User: Which surface does this minibinder cover on its target, the YokE-like PH domain-containing protein from a Candidatus Bathyarchaeota archaeon?

Target: MEENEMKETLQEIYIIAKDKNLKIRFFFKGVRYILCINGLIRARDKNFNIVPWSLAFGSKTPYSVLQTISIEKIEVENKDGDIMIFEKLDELISWLKKIRYEK

Starting binder: MPRRRITPEERRELRQAARGLREGRASLREVRRRLARVLRRVAREVSDEEQRDAAAQIAAFLADAARGGEDLPFQREGLIELMEELADA

Modelled complex:
Amino acid sequence: MEENEMKETLQEIYIIAKDKNLKIRFFFKGVRYILCINGLIRARDKNFNIVPWSLAFGSKTPYSVLQTISIEKIEVENKDGDIMIFEKLDELISWLKKIRYEK
Amino acid sequence: MPRRRITPEERRELRQAARGLREGRASLREVRRRLARVLRRVAREVSDEEQRDAAAQIAAFLADAARGGEDLPFQREGLIELMEELADA
């Protein structure tokens, strides 16, 4: 996926997550930090403590993180605490687009 | 250390900073300087976990922005909204 396309994709994910009050957690293969969306895009450790972005991902942008680091899983938590799990970014995107139109 | 609620003064500081951002009268660097003490205290001392987390997120965002981090303009409205939600909590 091109960098400009990933920027647009991340913005769309962020906007839908805010609108639907969703918390999203991206887990990466072989990486001890996670990329989280909960009102803001932040880096966290595996205990969900906020950490400095540079500690977690160096100089990578959030787009570059999603482009270059293999995703292990994606957790989506709704306001009621129910958790859905996706294995791939495009599965998440498809689901987010569906809920935007249907509910 | 006993846990507490966000004080009226802390709420006012959060609201004033959010308003400054919305109206284009304050920069992120100015907001960071103004809120540093408030955000640190809320993140450490407030009983509600979601409020502590919100304060920690805002503080980390402002710190990253001060270091010339990635420009994510689509998050500016989200930052302002999170500050307002914390102030009104």

Model: It covers a loop and strand running from target N38 to R44, together with nearby I50 and helical patches around Y14 and Y63. The binder uses its third and fourth helices and the loop between them. Every structure and binding effect described here is computed, not measured.

User: Call the best design so far the reference, and build each candidate on it. What does Q to A at position 57 do?

Model: The candidate scores below the starting design. Binder Q57 hydrogen-bonds to the backbone of target N38 and rests against L40, R42 and I50. Alanine loses that bond and only grazes those three.

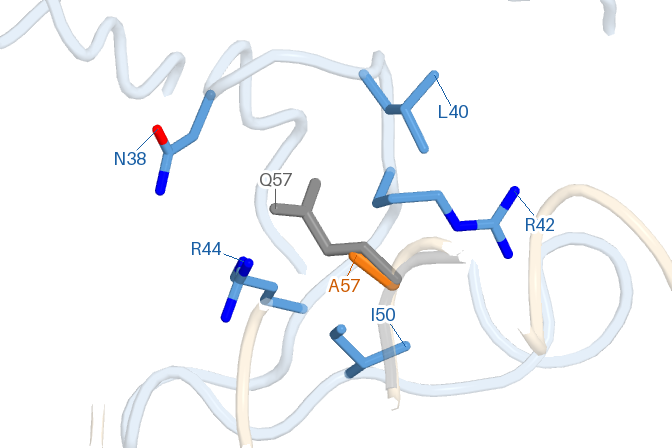
Q to A at position 57, with the old side chain gray, the new one orange, and target residues including N38, L40 and R42 blue. Throughout, dashed lines are the polar contacts of just the one model drawn; a bond that most other predictions lack is treated as absent in the text.

User: What about E to R at position 70 with L to R at position 79?

Model: The modelled interface deteriorates sharply. In the reference, binder E70 touches target T61 and Y63, and binder L79 meets target L40. The candidate has no reliable placement. A charge beside nonpolar L40 may be costly, but neither substitution is isolated.

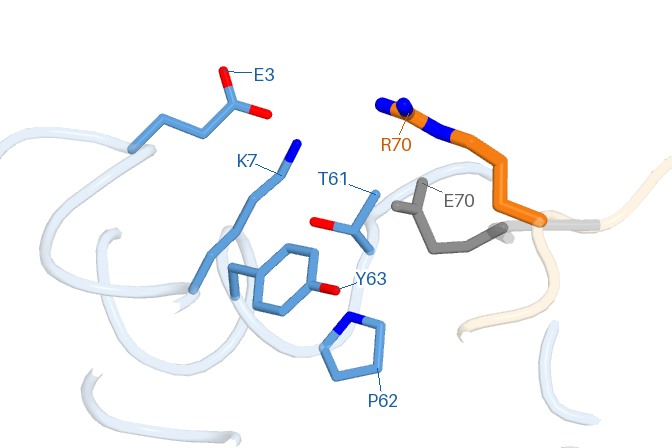
E to R at position 70, near target T61, P62 and Y63.

User: And Q to Y at position 75?

Model: It is a far poorer predicted binder. Binder Q75 nestles among target Y14, L40 and I41, hydrogen-bonding to the I41 backbone. Tyrosine may not fit there, though its own contacts are uncertain.

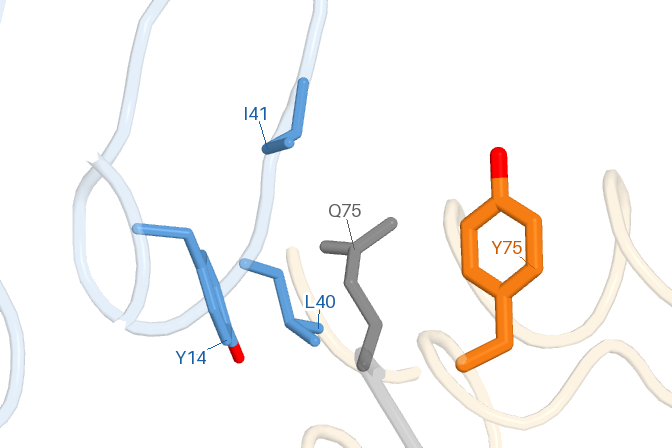
Q to Y at position 75, overlaid on the reference pose beside target Y14, L40 and I41.

User: How does A to S at position 60 fare?

Model: The modelled interface improves, and this becomes the reference. Alanine only brushes target R42 and I50, whereas serine hydrogen-bonds to R42 through both its hydroxyl and its backbone. Binder F61 also gains contact with R42. A small polar group appears to suit this arginine.

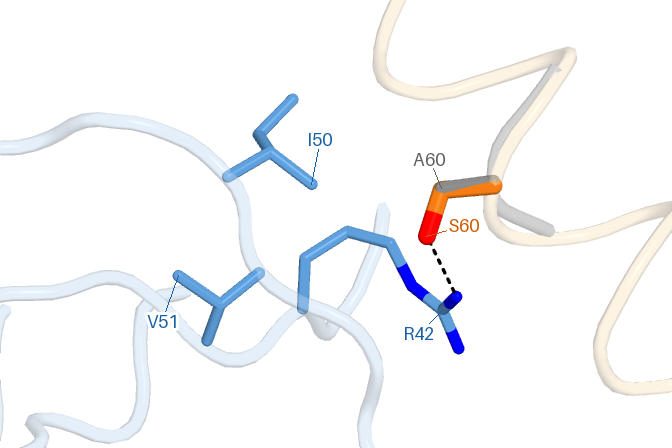
A to S at position 60, near target R42, I50 and V51.

User: G to Y at position 69?

Model: It scores about level with the reference and is not kept. This loop glycine has no lasting target contact, while tyrosine lies against target W53 and P62. The added contact brings no evident gain here.

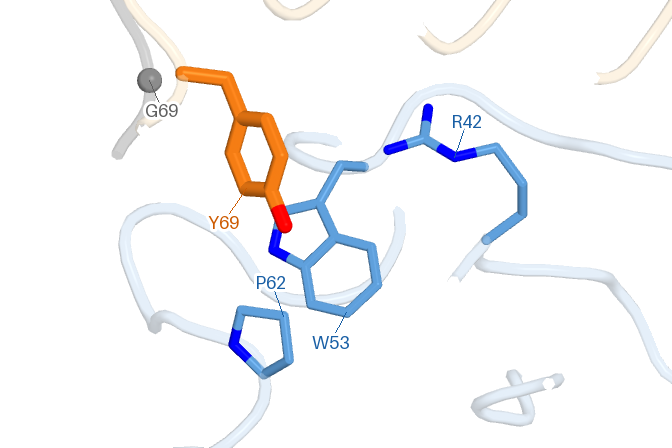
G to Y at position 69, near target R42, W53 and P62.

User: F to D at position 61 with E to D at position 81?

Model: The candidate is much less likely to bind, by the model. Binder F61 covers target L40 and R42, and binder E81 forms a salt bridge with target K18. Aspartates might strip that cover and fall short of the lysine, but no dependable structure emerges to show it.

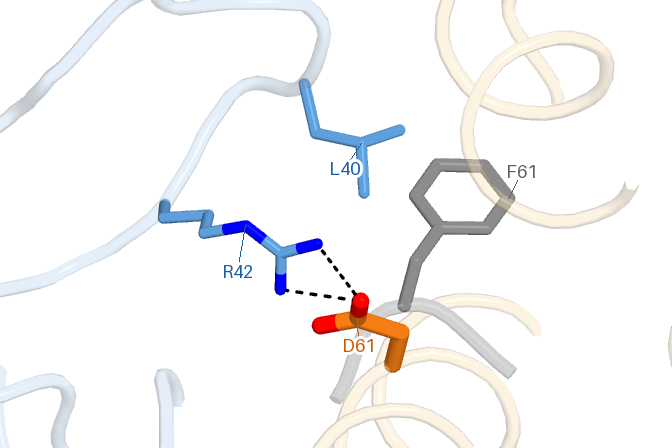
F to D at position 61, near target L40 and R42.

User: What about F to L at position 61?

Model: It scores far below the reference. The ring against target L40 and R42 is gone, and the binder's placement becomes uncertain. Leucine is also nonpolar, so that property alone seems insufficient in this background.

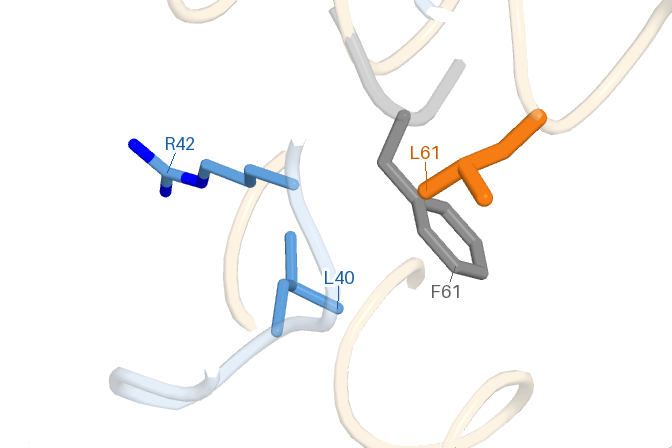
F to L at position 61, near target L40 and R42.

User: R to K at position 67?

Model: Predicted binding is essentially unchanged, so the reference stays. Both side chains are positive, and neither keeps steady contact with the target.

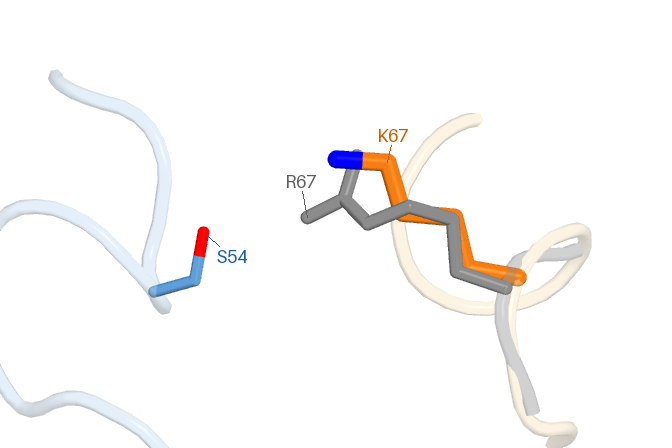
R to K at position 67, near target S54.

User: D to I at position 64 with F to N at position 74?

Model: The modelled interface deteriorates greatly. Binder D64 pairs with target R42, and binder F74 sits among target L10, Q11, Y14, I41 and Y63. Losing either the charge or the ring could explain why no clear binding mode remains.

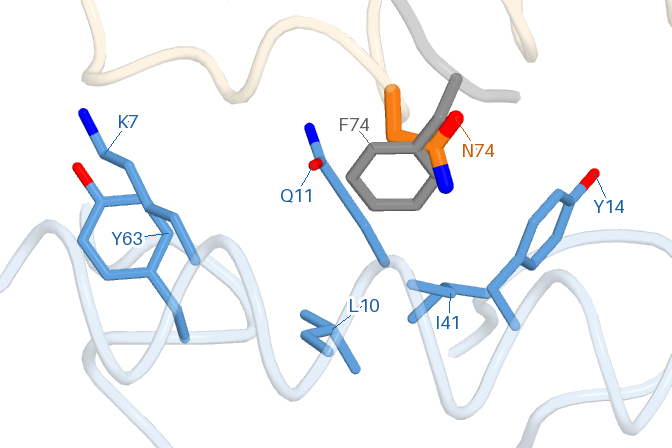
F to N at position 74, near target L10, Y14, I41 and Y63.

User: G to N at position 78 with L to F at position 79?

Model: This is a poorer predicted binder. Asparagine hydrogen-bonds to target Y14 and K18, which glycine hardly reaches, and phenylalanine meets target L40 as leucine does. These contacts do not explain the decline.

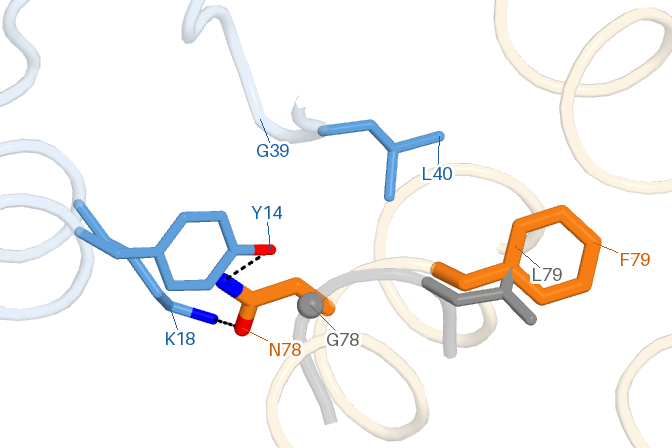
G to N at position 78 and L to F at position 79, near target Y14, K18 and L40.

User: E to L at position 50 with F to M at position 74?

Model: The candidate scores far below the reference and cannot be placed reliably. Binder E50 only skims target K23 in the reference, so losing the well-surrounded F74 ring is the likelier cause, though the pair leaves this unproven.

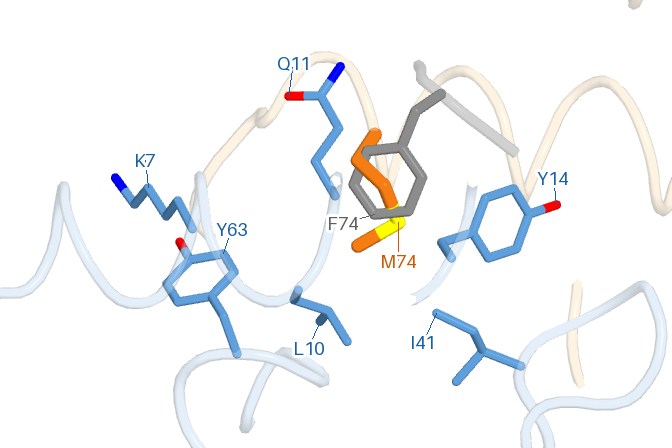
F to M at position 74, near target L10, Y14, I41 and Y63.

User: D to N at position 64 with F to H at position 74?

Model: By the model, binding is much less likely, and the new contacts are unresolved. Asparagine lacks the charge that pairs with target R42, and histidine offers a smaller, more polar ring to target L10, Y14 and I41. Either could matter.

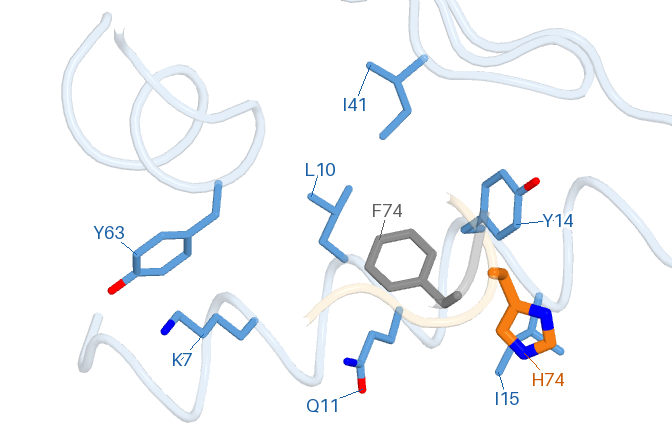
F to H at position 74, near target L10, Y14, I41 and Y63.

User: F to L at position 61 with D to L at position 71?

Model: This is a better predicted binder, and both substitutions enter the reference. Binder L61 touches target L40 and R42 as phenylalanine does, while neither residue at 71 holds a target contact. Binder E81 now also rests against target K18, and binder E85 gains a salt bridge to it. Binder Q75 lets go of target Y14 and I41.

Since L61 alone scores far lower, L71 makes the difference in this pairing. It may act by reshaping the loop.

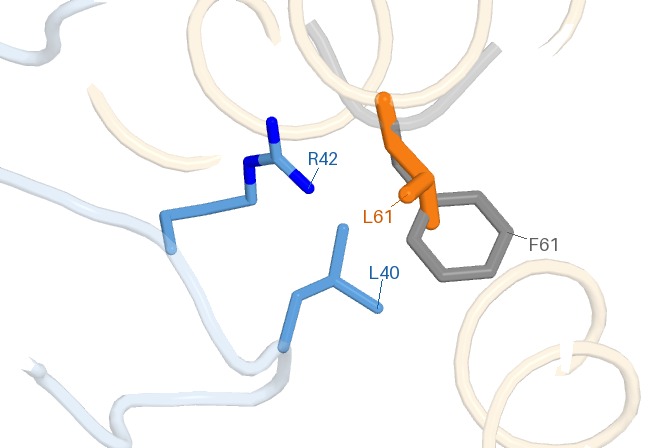
F to L at position 61, near target L40 and R42.

User: D to E at position 53 with Q to E at position 57?

Model: The modelled interface deteriorates severely, leaving no trustworthy arrangement. Both original residues hydrogen-bond to target N38, and binder D53 also pairs with target R44. Extra length at 53, or a charge at 57 beside target L40 and I50, may be responsible.

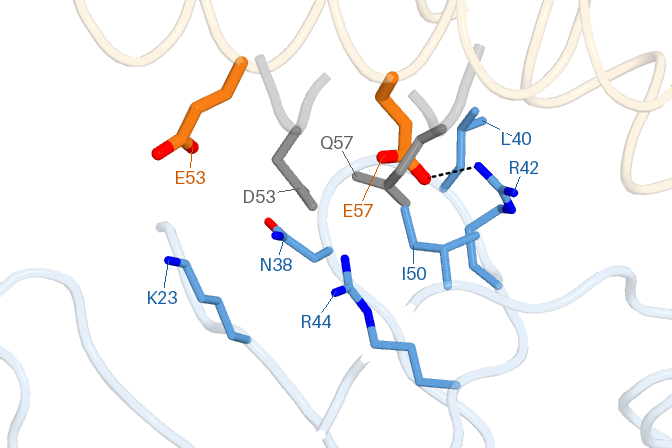
D to E at position 53 and Q to E at position 57, near target N38, L40, R44 and I50.

User: D to L at position 64?

Model: It is a much poorer predicted binder, with no settled position on the target. Leucine cannot replace the salt bridge to target R42, and this single substitution suggests that the acid matters in itself.

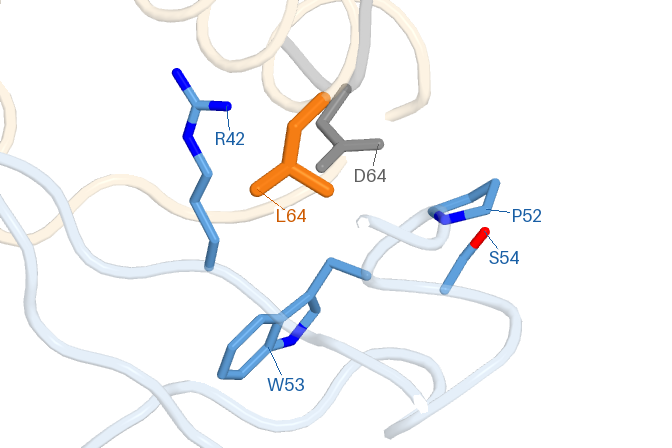
D to L at position 64, near target R42 and W53.

User: Q to E at position 75?

Model: It scores far below the reference, and its placement is unclear. Binder Q75 now only grazes target P62, so its contacts do not account for the drop. A charge may be poorly accommodated there.

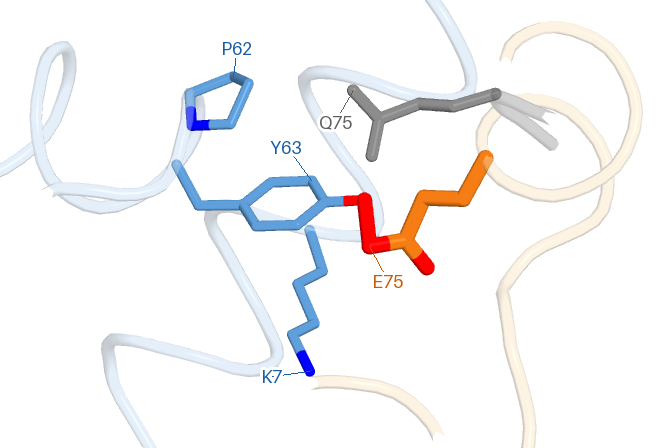
Q to E at position 75, near target K7, P62 and Y63.

User: E to P at position 81?

Model: The candidate is far less likely to bind, by the model, and yields no convincing complex. Proline removes the acid that pairs with target K18 and probably also distorts the binder's fourth helix.

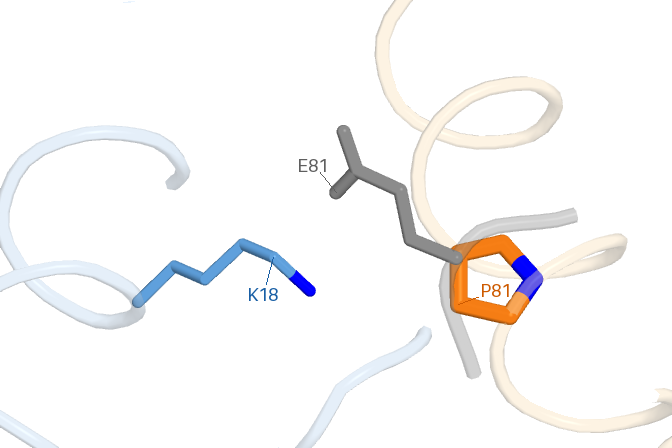
E to P at position 81, near target K18.

User: And G to Y at position 69, on the present reference?

Model: It scores above the reference and is kept. Where glycine has no steady partner, tyrosine again lies against target W53 and P62, whose rings suit aromatic packing. Binder D64 also gains contact with W53. The same substitution is neutral without L61 and L71, so its value appears to depend on that background.

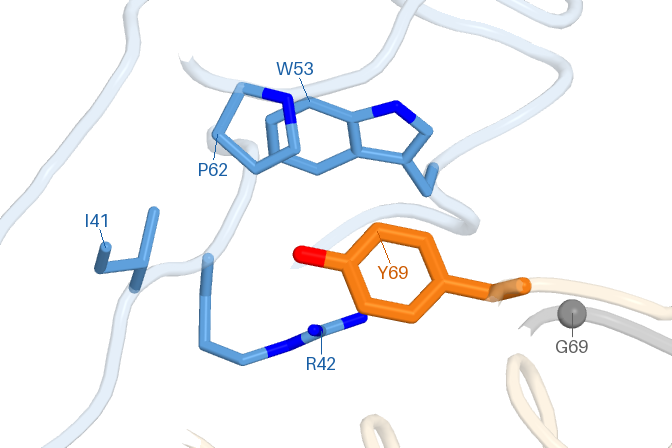
G to Y at position 69, near target I41, R42, W53 and P62.

User: Which design is best overall?

Model: The one carrying S60, L61, Y69 and L71, which scores far above the start and has a confidently predicted interface.

Its sequence: MPRRRITPEERRELRQAARGLREGRASLREVRRRLARVLRRVAREVSDEEQRDAAAQIASLLADAARGYELLPFQREGLIELMEELADA

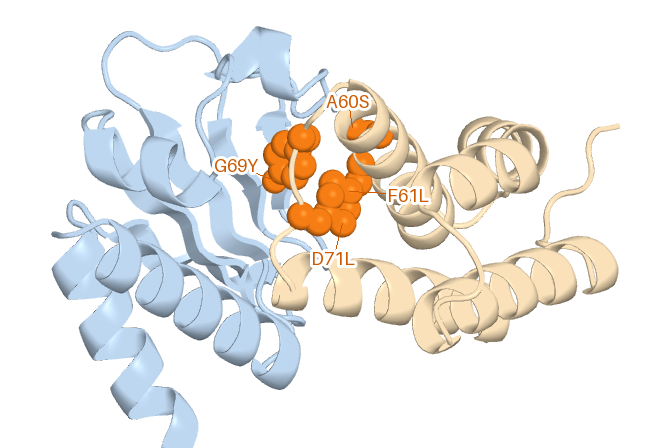
The final complex, with the target pale blue, the binder pale orange, and side chains that differ from the start as orange spheres.

User: What does this target want from a binder?

Model: The predictions favor surrounding target R42 with an acid at binder position 64, a small hydroxyl at 60 and glutamine at 57, which also reaches the target backbone. Binder leucines at 61, 79 and 82 cover target L40, although L61 is favored only alongside L71. Aromatic rings suit the flanks, with binder F74 against target L10, Y14 and I41, and binder Y69, in the final background, against target W53 and P62. Further acids meet the target's positive charges: binder D53 at R44, and binder E81 and E85 at K18.

The predictions disfavor alanine at 57, leucine at 64, tyrosine or glutamate at 75, and proline at 81. They also favor leaving binder D53, F74 and L79 in place, though that evidence comes only from paired substitutions.